# Pairing a minibinder with a strand of aspartate racemase

An exposed β-strand poses a double chemical problem. Its backbone needs hydrogen-bond partners in the proper register, while the surrounding side chains, some oily and some charged, need neighbours that compensate for displaced water. Our target, an aspartate racemase from Bacillaceae, offers such a strand amid helices and loops.

Target sequence: MKTVGIVGGIGPEATVDYYQSIIYKFQEKIGSKEDLPELFINSINMYKLFNLLTNGETQEVINYLTNAVQKLESVGADFVVMCGNTPHIVFEQIQQKVQVPMISIVEETYLKAQDLRLRKIGLIGTKFTMENDFFYKTIYF

Starting minibinder, 88 residues: SKFDHPDVVIIQIEDEDGELYNFIHFNDPNGFDSEYVLYYLDEDGDIVKFEASSVEDALEQFKEWLKENEGVDLSDEEKVLDMDGNEL

The predicted pose of the binder on its target:
């Protein structure tokens, strides 16, 4: 069984929701509420991340998030996800610096949209989020 | 707003014939920007872009565009789904 590592704290409430969703989907898949998935959560400081972003310190953002992923890798996570859309603006730069496979929010969204057989698709978000090439490429599913 | 849900949701709008239009909303509750963008991939493979002050404004602009350009009337009601298809 593969163990997920979660970079959380971005924000804390979204991390709690994601954790509960993982448990619910695990138990639904196995048909039992008497088993739980094993996982790691590295909860980082959202305000430190956002201060780096607002100061234009992109390399320090990459370094901070890479370190968070490396900690999860070091404890035996088989793959890593980041909670929150904002950290994905540097997803590829982080993935290049770590050996553990990372699954992006765009990849998850594509797979879910495919499972739901969605047609007539649009994308919505803040200008900051949507004008980043990482998120915009979702339109080309 | 009613669209302040988990990181990614689907906003689903039905037309008069039951056709579903699906908007993947990448929510950013800690965003640095109050400006919104909607992109739609039309049937010809062209991308249409709307700049807006809110998700609601973006959807309204899209509904007006769709009526003017394709003669399609979208419902005023939006359904919000998680990425598993469950209504929120």
């Amino acid at each position: 069984m593969k163990t997920v590592g979660i970079v959380g704290g971005i924000g804390p409430e979204a991390t709690v929701d994601y954790y509960q969703s993982i448990i619910y989907k695990f138990q639904e898949k196995i048909g039992s509420k008497e088993d739980l998935p094993e996982l790691f959560i590295n909860s980082i400081n959202m305000y430190k991340l956002f201060n780096l972003l607002t100061n234009g310190e992109t390399q320090e953002v990459i370094n901070y998030l890479t370190n968070a992923v490396q900690k999860l890798e070091s404890v035996g996570a088989d793959f890593v996800v980041m909670c929150g859309n904002t950290p994905h603006i540097v997803f590829e730069q982080i993935q290049q610096k770590v050996q553990v496979p990372m699954i992006s929010i765009v990849e998850e969204t594509y797979l879910k949209a495919q499972d739901l057989r969605l047609r007539k698709i649009g994308l919505i978000g803040t200008k900051f989020t949507m004008e980043n090439d990482f998120f915009y490429k979702t339109i080309y599913f | 707003s009613k669209f302040d849900h988990p990181d990614v949701v689907i906003i689903q709008i039905e037309d008069e014939d039951g056709e579903l239009y699906n908007f993947i909303h990448f929510n950013d509750p800690n965003g640095f920007d109050s400006e919104y963008v909607l992109y739609y991939l039309d049937e010809d493979g062209d991308i249409v872009k709307f700049e807006a002050s809110s998700v609601e404004d973006a959807l309204e602009q899209f509904k007006e565009w769709l009526k003017e350009n394709e003669g399609v009337d979208l419902s005023d009601e939006e359904k919000v789904l998680d990425m598993d298809g469950n209504e929120l």

All structures and binding effects here are model predictions, and experiments might show something different.

Binder strands 2 and 3 hydrogen-bond along the target strand that runs from Ile121 to Thr126, and binder loops reach the nearby helices. Each variant is made from, and compared with, the best design so far, called the incumbent. Mutations always refer to the binder.

## Strands 2 and 3 and the loop between them

For E35R, the predicted outcome is a binder on par with the incumbent. Binder Glu35, in the loop before strand 3, forms a salt bridge with target Lys127. Arginine puts a like charge there but keeps the backbone hydrogen bond and side-chain contact. Binder Asp28 also loses its bond to target Thr129. The salt bridge seems to contribute little, and the incumbent stays.

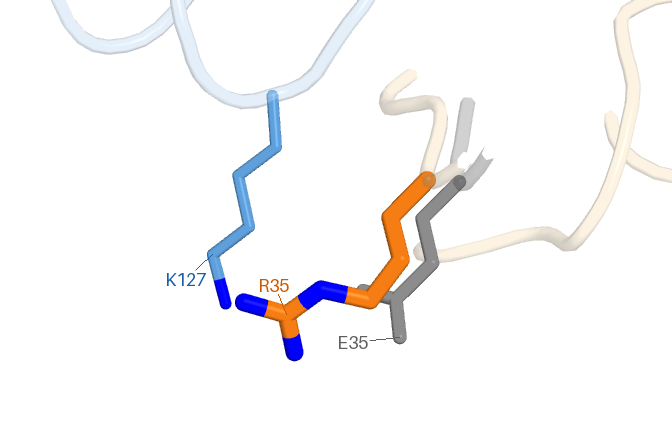
E35R beside target Lys127, with the old side chain gray, the new one orange and target residues blue. Dashes in these pictures mark polar contacts in a single prediction; the text counts only contacts that most of the models share.

The Y40F variant is expected to bind about as well as the incumbent, and is not kept. Either ring at this strand 3 position lies against target Lys120 and Ile121, which suggests that the hydroxyl is dispensable.

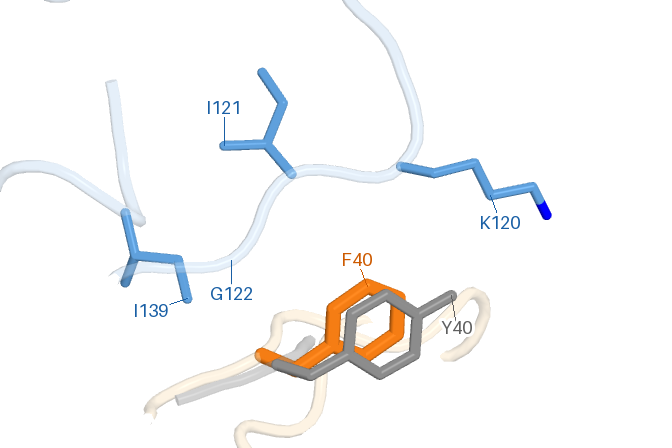
Y40F with target Lys120, Ile121, Gly122 and Ile139.

Here is the prediction for F26V: binding is down. Binder Phe26, on strand 2, nestles among target Asn85, Met130, Phe135 and Thr138. Valine keeps only the backbone bond to target Ile124, and is probably too short to fill this largely nonpolar pocket. Binder Asp7 also loses its hydrogen bonds to target Gly84 and Asn85, and binder Val8 leaves target Ile105.

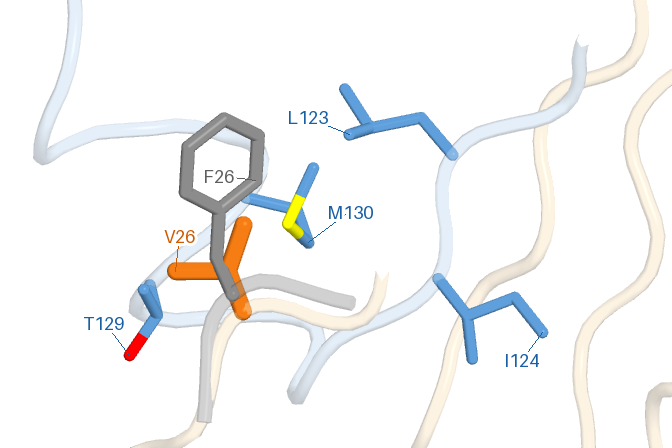
F26V with target Leu123, Ile124, Thr129 and Met130, the old binder laid onto the new pose.

What Y36F with L41I produces, in the model, is weaker binding. Both lie on strand 3. Binder residue 36 keeps target Thr126 but loses Gly125, while binder residue 41 trades target Ile139 for Tyr110 and a backbone bond to Ile121. The same contacts of binder Asp7 and Val8 disappear again. Neither mutation can be blamed separately.

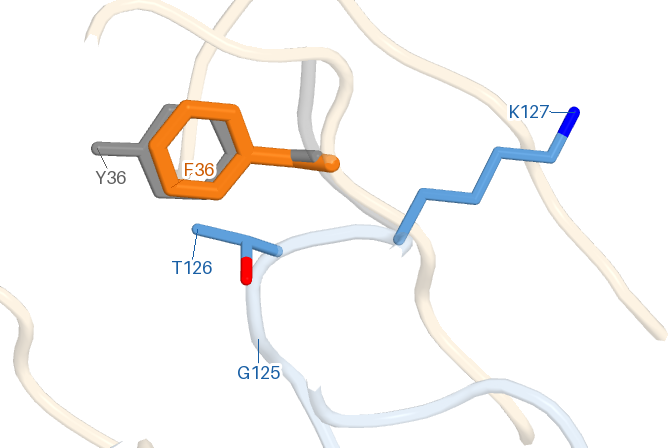
Y36F with target Gly125, Thr126 and Lys127, the old binder laid onto the new pose.

D28H with V55I makes predicted binding weaker. In the binder loop, Asp28 hydrogen-bonds to target Thr86 and Thr129, whereas histidine merely rests against target Thr126. Binder residue 55, in helix 1, touches target Ile124 either way. Binder Pro6 and Phe32 gain contacts while Asp7 and Val8 again lose some. A small carboxylate suits threonine hydroxyls, so its removal is a plausible cause, though not an isolated one.

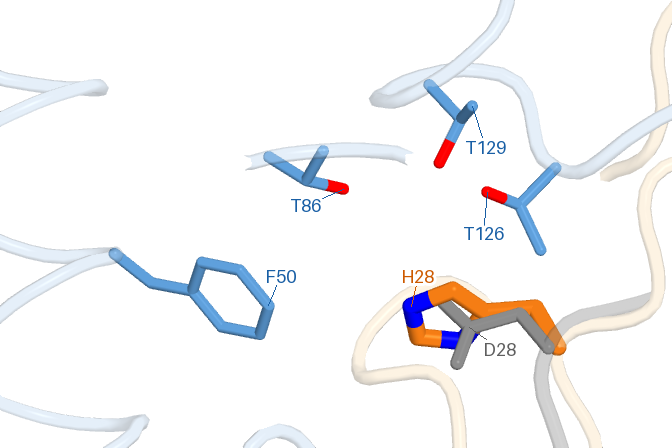
D28H with target Phe50, Thr86, Thr126 and Thr129, the old binder laid onto the new pose.

For N22E, the predicted outcome is a far looser binder than the incumbent. Binder Asn22, on strand 2, touches target Leu118, hydrogen-bonds to the backbone of target Arg119, and pairs its own backbone with target Lys120 and Gly122. The variant cannot be placed reliably, so its contacts are unknown. One inference is that this site needs the compact amide, which can donate a hydrogen bond as the longer, charged glutamate cannot.

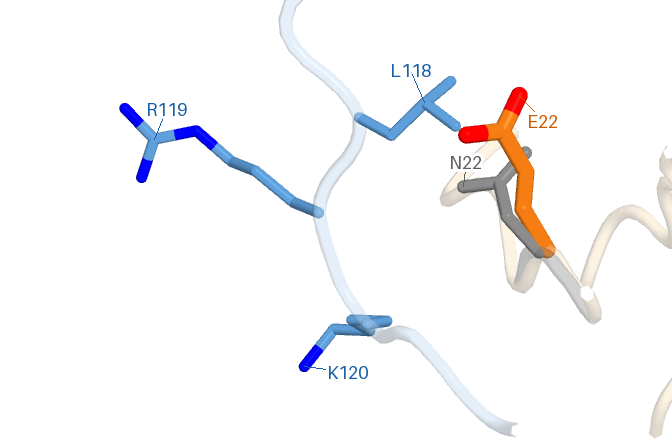
N22E with target Leu118, Arg119 and Lys120, the variant laid onto the earlier design's pose.

The variant with F32L and L38F is expected to bind less avidly than the incumbent. Binder Phe32 reaches from the loop to target Phe50, Leu53, Thr54 and Phe128, and leucine retains only the aromatic partners. On strand 3, binder Phe38 adds target Gly122 to the existing Ile124 contact. Other contacts shift, and binder Asp7 loses its hydrogen bonds. Thinner coverage of the patch around target Phe50 may outweigh the gains.

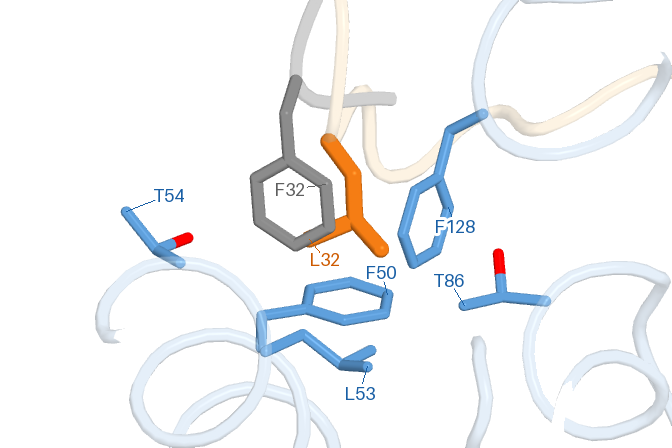
F32L with target Phe50, Leu53, Thr54, Thr86 and Phe128.

Here is the prediction for F26I with F32W: binding is down. Binder Ile26 meets target Val106 and Thr129 but gives up the ring's partners, including target Met130 and Phe135. Binder Trp32 finds no lasting contact, and a new bond from binder Tyr39 to target Glu131 does not compensate. Both replacements are hydrophobic, so shape appears to matter, although their effects cannot be separated. The starting design is still the incumbent.

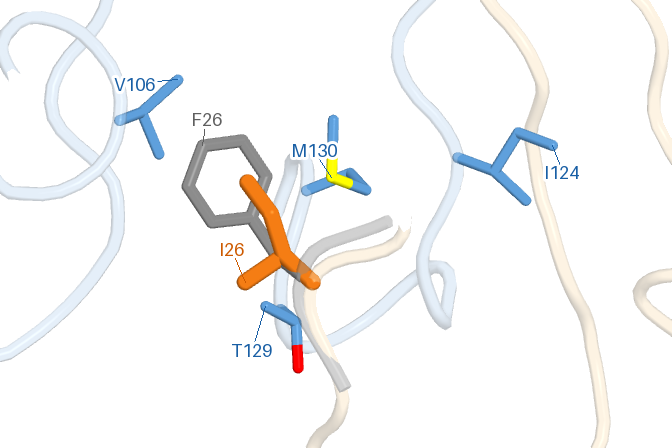
F26I with target Val106, Ile124, Thr129 and Met130, the old binder laid onto the new pose.

## The target's flanking helices and loops

What P29Y with Y39F produces is tighter predicted binding. Binder Pro29 has no persistent target contact, whereas tyrosine reaches from the loop to target Met46. On strand 3, binder Phe39 keeps the backbone bond to target Leu123 and the contacts with Met130 and Tyr136, and adds a backbone bond to target Tyr140. Binder Phe26 exchanges target Thr138 for Val106 and Ile139. Better nonpolar burial may explain the gain, but neither mutation earns sole credit. Both enter the new incumbent.

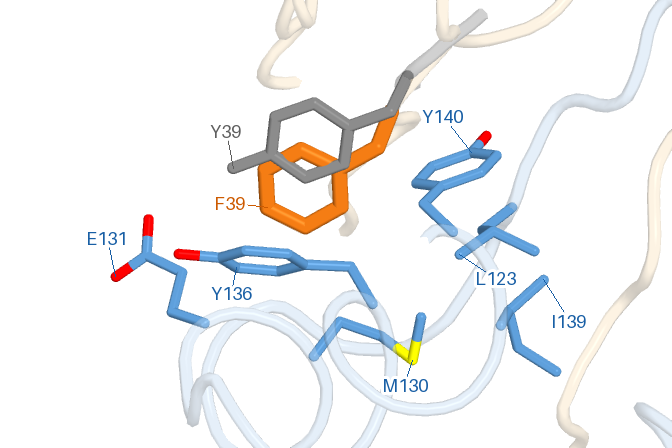
Y39F with target Leu123, Met130, Tyr136 and Tyr140.

D7L makes predicted binding much stronger. Asp7, in the binder's N-terminal loop, hydrogen-bonds to the backbone of target Gly84 and touches target Ile105. Leucine gives these up, keeps the backbone bond to target Asn85, and settles against target Ala14, Cys83 and Gly84. Stripping water from a carboxylate is costly, so a nonpolar side chain probably suits these small, uncharged residues better. This variant becomes the incumbent.

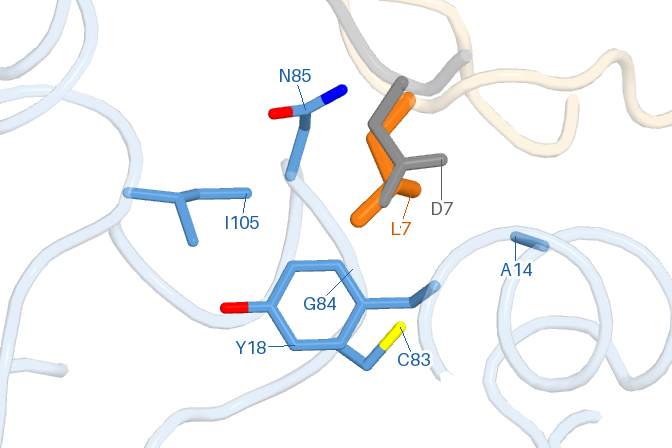
D7L with target Ala14, Cys83, Gly84, Asn85 and Ile105.

For F26V with D28E, the predicted outcome is a far looser binder. Binder Val26 still touches target Asn85 and Phe135 but loses Val106, Thr109, Met130 and Ile139. Binder Glu28 keeps the bond to target Thr86, and swaps Thr129 for the backbone of Asn85. Binder Phe3 and His5 also lose contacts. F26V is already unfavourable alone in the starting design, so the share due to glutamate is uncertain.

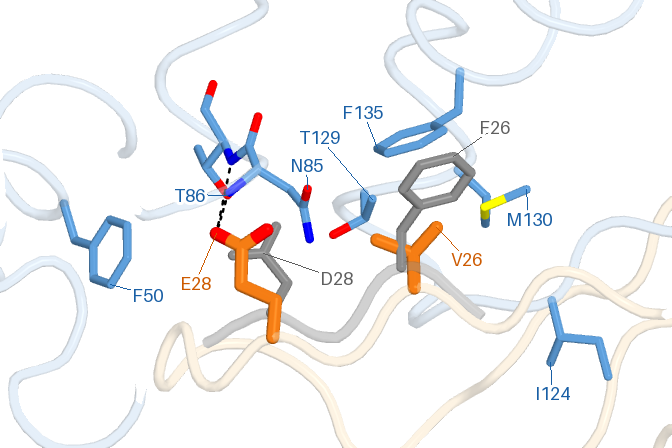
F26V and D28E with target Asn85, Thr86, Thr129, Met130 and Phe135.

## The sheet and its charged rim

The variant with E35F and E43M is expected to bind about as well as the incumbent, which stays. These loop mutations remove salt bridges to target Lys127 and Lys120, respectively. Binder Phe35 still lies against target Lys127 and keeps the backbone bond, while binder Met43 has no stable partner. Such ion pairs may add little because water competes for both charges.

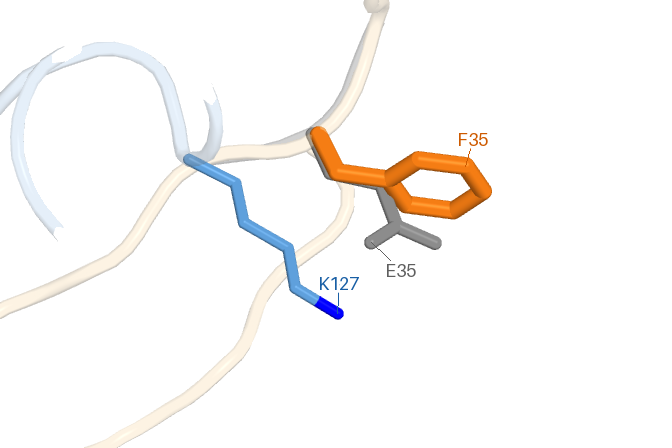
E35F beside target Lys127.

Here is the prediction for H25L with D28H: binding is sharply down. Binder residue 25, on strand 2, contacts target Ile124 before and after. Binder His28 bonds to target Thr86 and touches Phe50 and Thr126, but loses the bond to Thr129. Binder Phe3 also leaves target Pro12, Glu13 and Met46. Suspicion again falls on replacing binder Asp28, though H25L may contribute. The lost Thr129 bond is an incomplete explanation, since E35R loses it without a predicted cost.

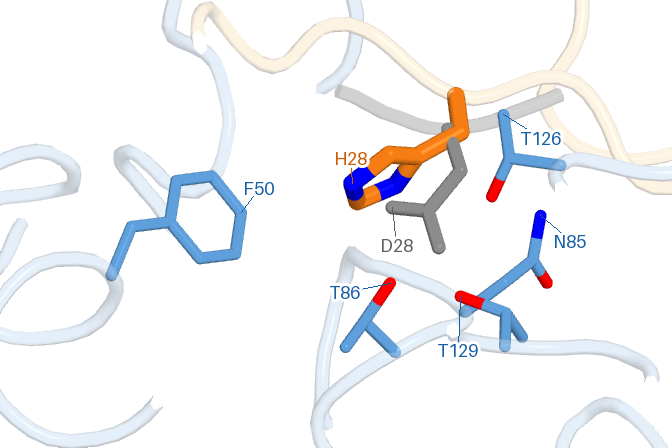
D28H with target Phe50, Asn85, Thr86, Thr126 and Thr129.

What F39K with I47Q produces is weaker computed binding. Binder Lys39 still contacts target Met130 and Tyr136, and gains a bond to the Met130 backbone and a salt bridge with target Asp133. However, its backbone bond to target Tyr140 is gone, and binder Gln47, on strand 4, keeps target Tyr136 but loses Tyr140. Binder Phe3 disengages too. The new polar interactions apparently do not repay the loss of nonpolar side chains here.

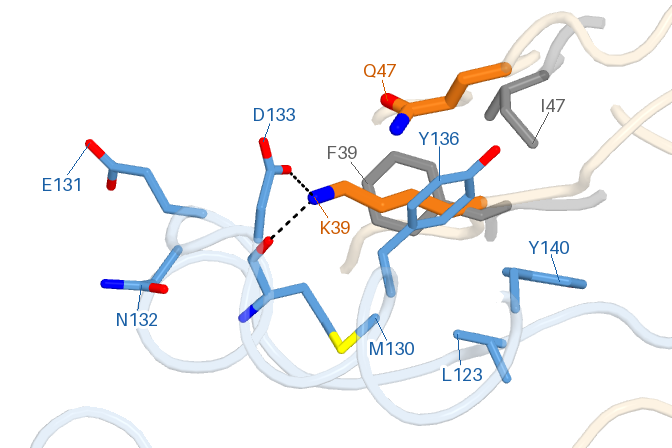
F39K and I47Q with target Met130, Asp133, Tyr136 and Tyr140.

L20F with Y21D makes predicted binding much weaker. On strand 2 of the incumbent, Leu20 only grazes target Arg119 and Lys120, while binder Tyr21 lies against that lysine. The variant has no dependable bound arrangement, so contacts cannot explain the result. Either mutation might disturb the strand pairing at neighbouring binder Asn22.

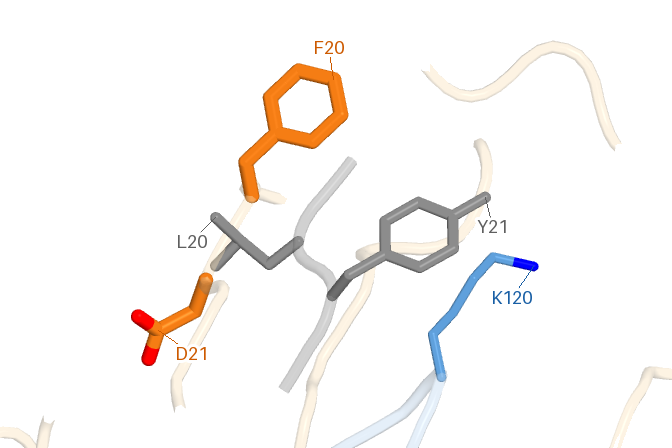
L20F and Y21D with target Lys120, the variant laid onto the earlier design's pose.

For F39Q with S54D, the predicted outcome is a looser binder. Binder Gln39 retains the backbone bonds to target Leu123 and Tyr140 but no longer touches Met130 or Tyr136. Binder loop residue 54 has no lasting target contact in either form. Loss of the ring is the likelier cause, although an indirect effect of S54D remains possible.

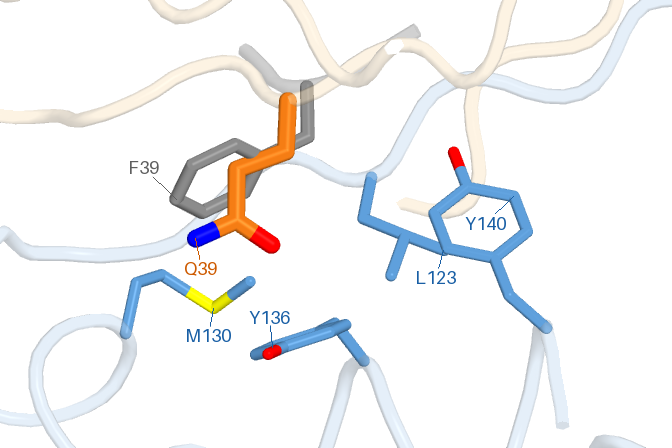
F39Q with target Leu123, Met130, Tyr136 and Tyr140.

The E19Q variant is expected to bind about as well as the incumbent, and is not kept. Both side chains rest against target Lys120 from strand 2, so the charge seems unnecessary. Binder His5 loses its contacts with target Ala14 and Asp17 at no evident cost.

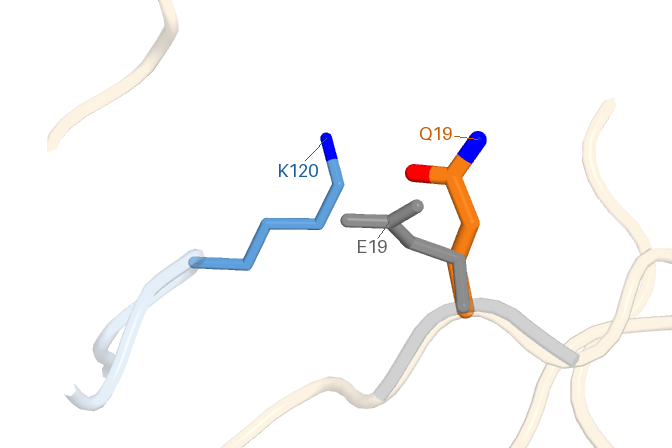
E19Q beside target Lys120.

## The interface as a whole

The best design carries D7L, P29Y and Y39F, and is predicted to bind far more tightly than the start, with a confidently modelled interface.

Final sequence: SKFDHPLVVIIQIEDEDGELYNFIHFNDYNGFDSEYVLFYLDEDGDIVKFEASSVEDALEQFKEWLKENEGVDLSDEEKVLDMDGNEL

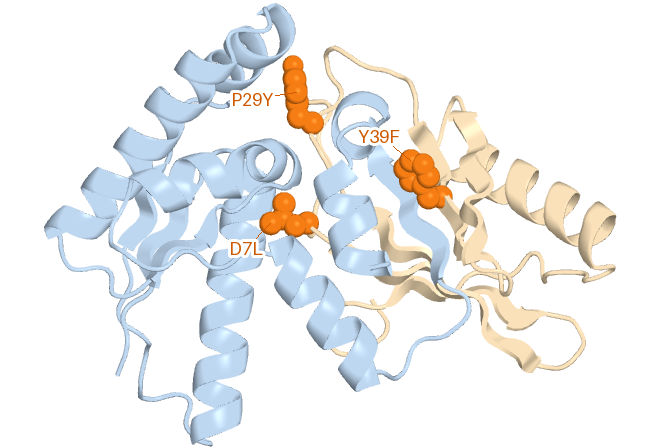
The final complex, with the target pale blue, the binder pale orange and the side chains that differ from the start as orange spheres.

The predictions favor a binder whose strands 2 and 3 pair with the target backbone from Lys120 to Gly125, with well-fitted nonpolar side chains around them. Single mutations give the clearest guidance: asparagine at binder position 22 beside the target Arg119 backbone, phenylalanine at 26 against target Met130 and Phe135, and leucine at 7 against target Ala14, Cys83 and Gly84.

Paired mutations suggest, less firmly, a short carboxylate at binder position 28 for target Thr86 and Thr129, tyrosine at 29 near target Met46, and phenylalanine at 32 against target Phe50 and Phe128. They also favor an aromatic ring at binder position 39 and a nonpolar side chain at 47, both facing target Tyr136.

The binder's charges at 19, 35 and 43 and its hydroxyl at 40 appear negotiable. The changes to avoid, according to the predictions, are glutamate at 22, a smaller side chain at 26, a bulkier one at 28, lysine or glutamine at 39, and L20F combined with Y21D. On this target, modelled binding seems to depend more on strand pairing and nonpolar fit than on salt bridges.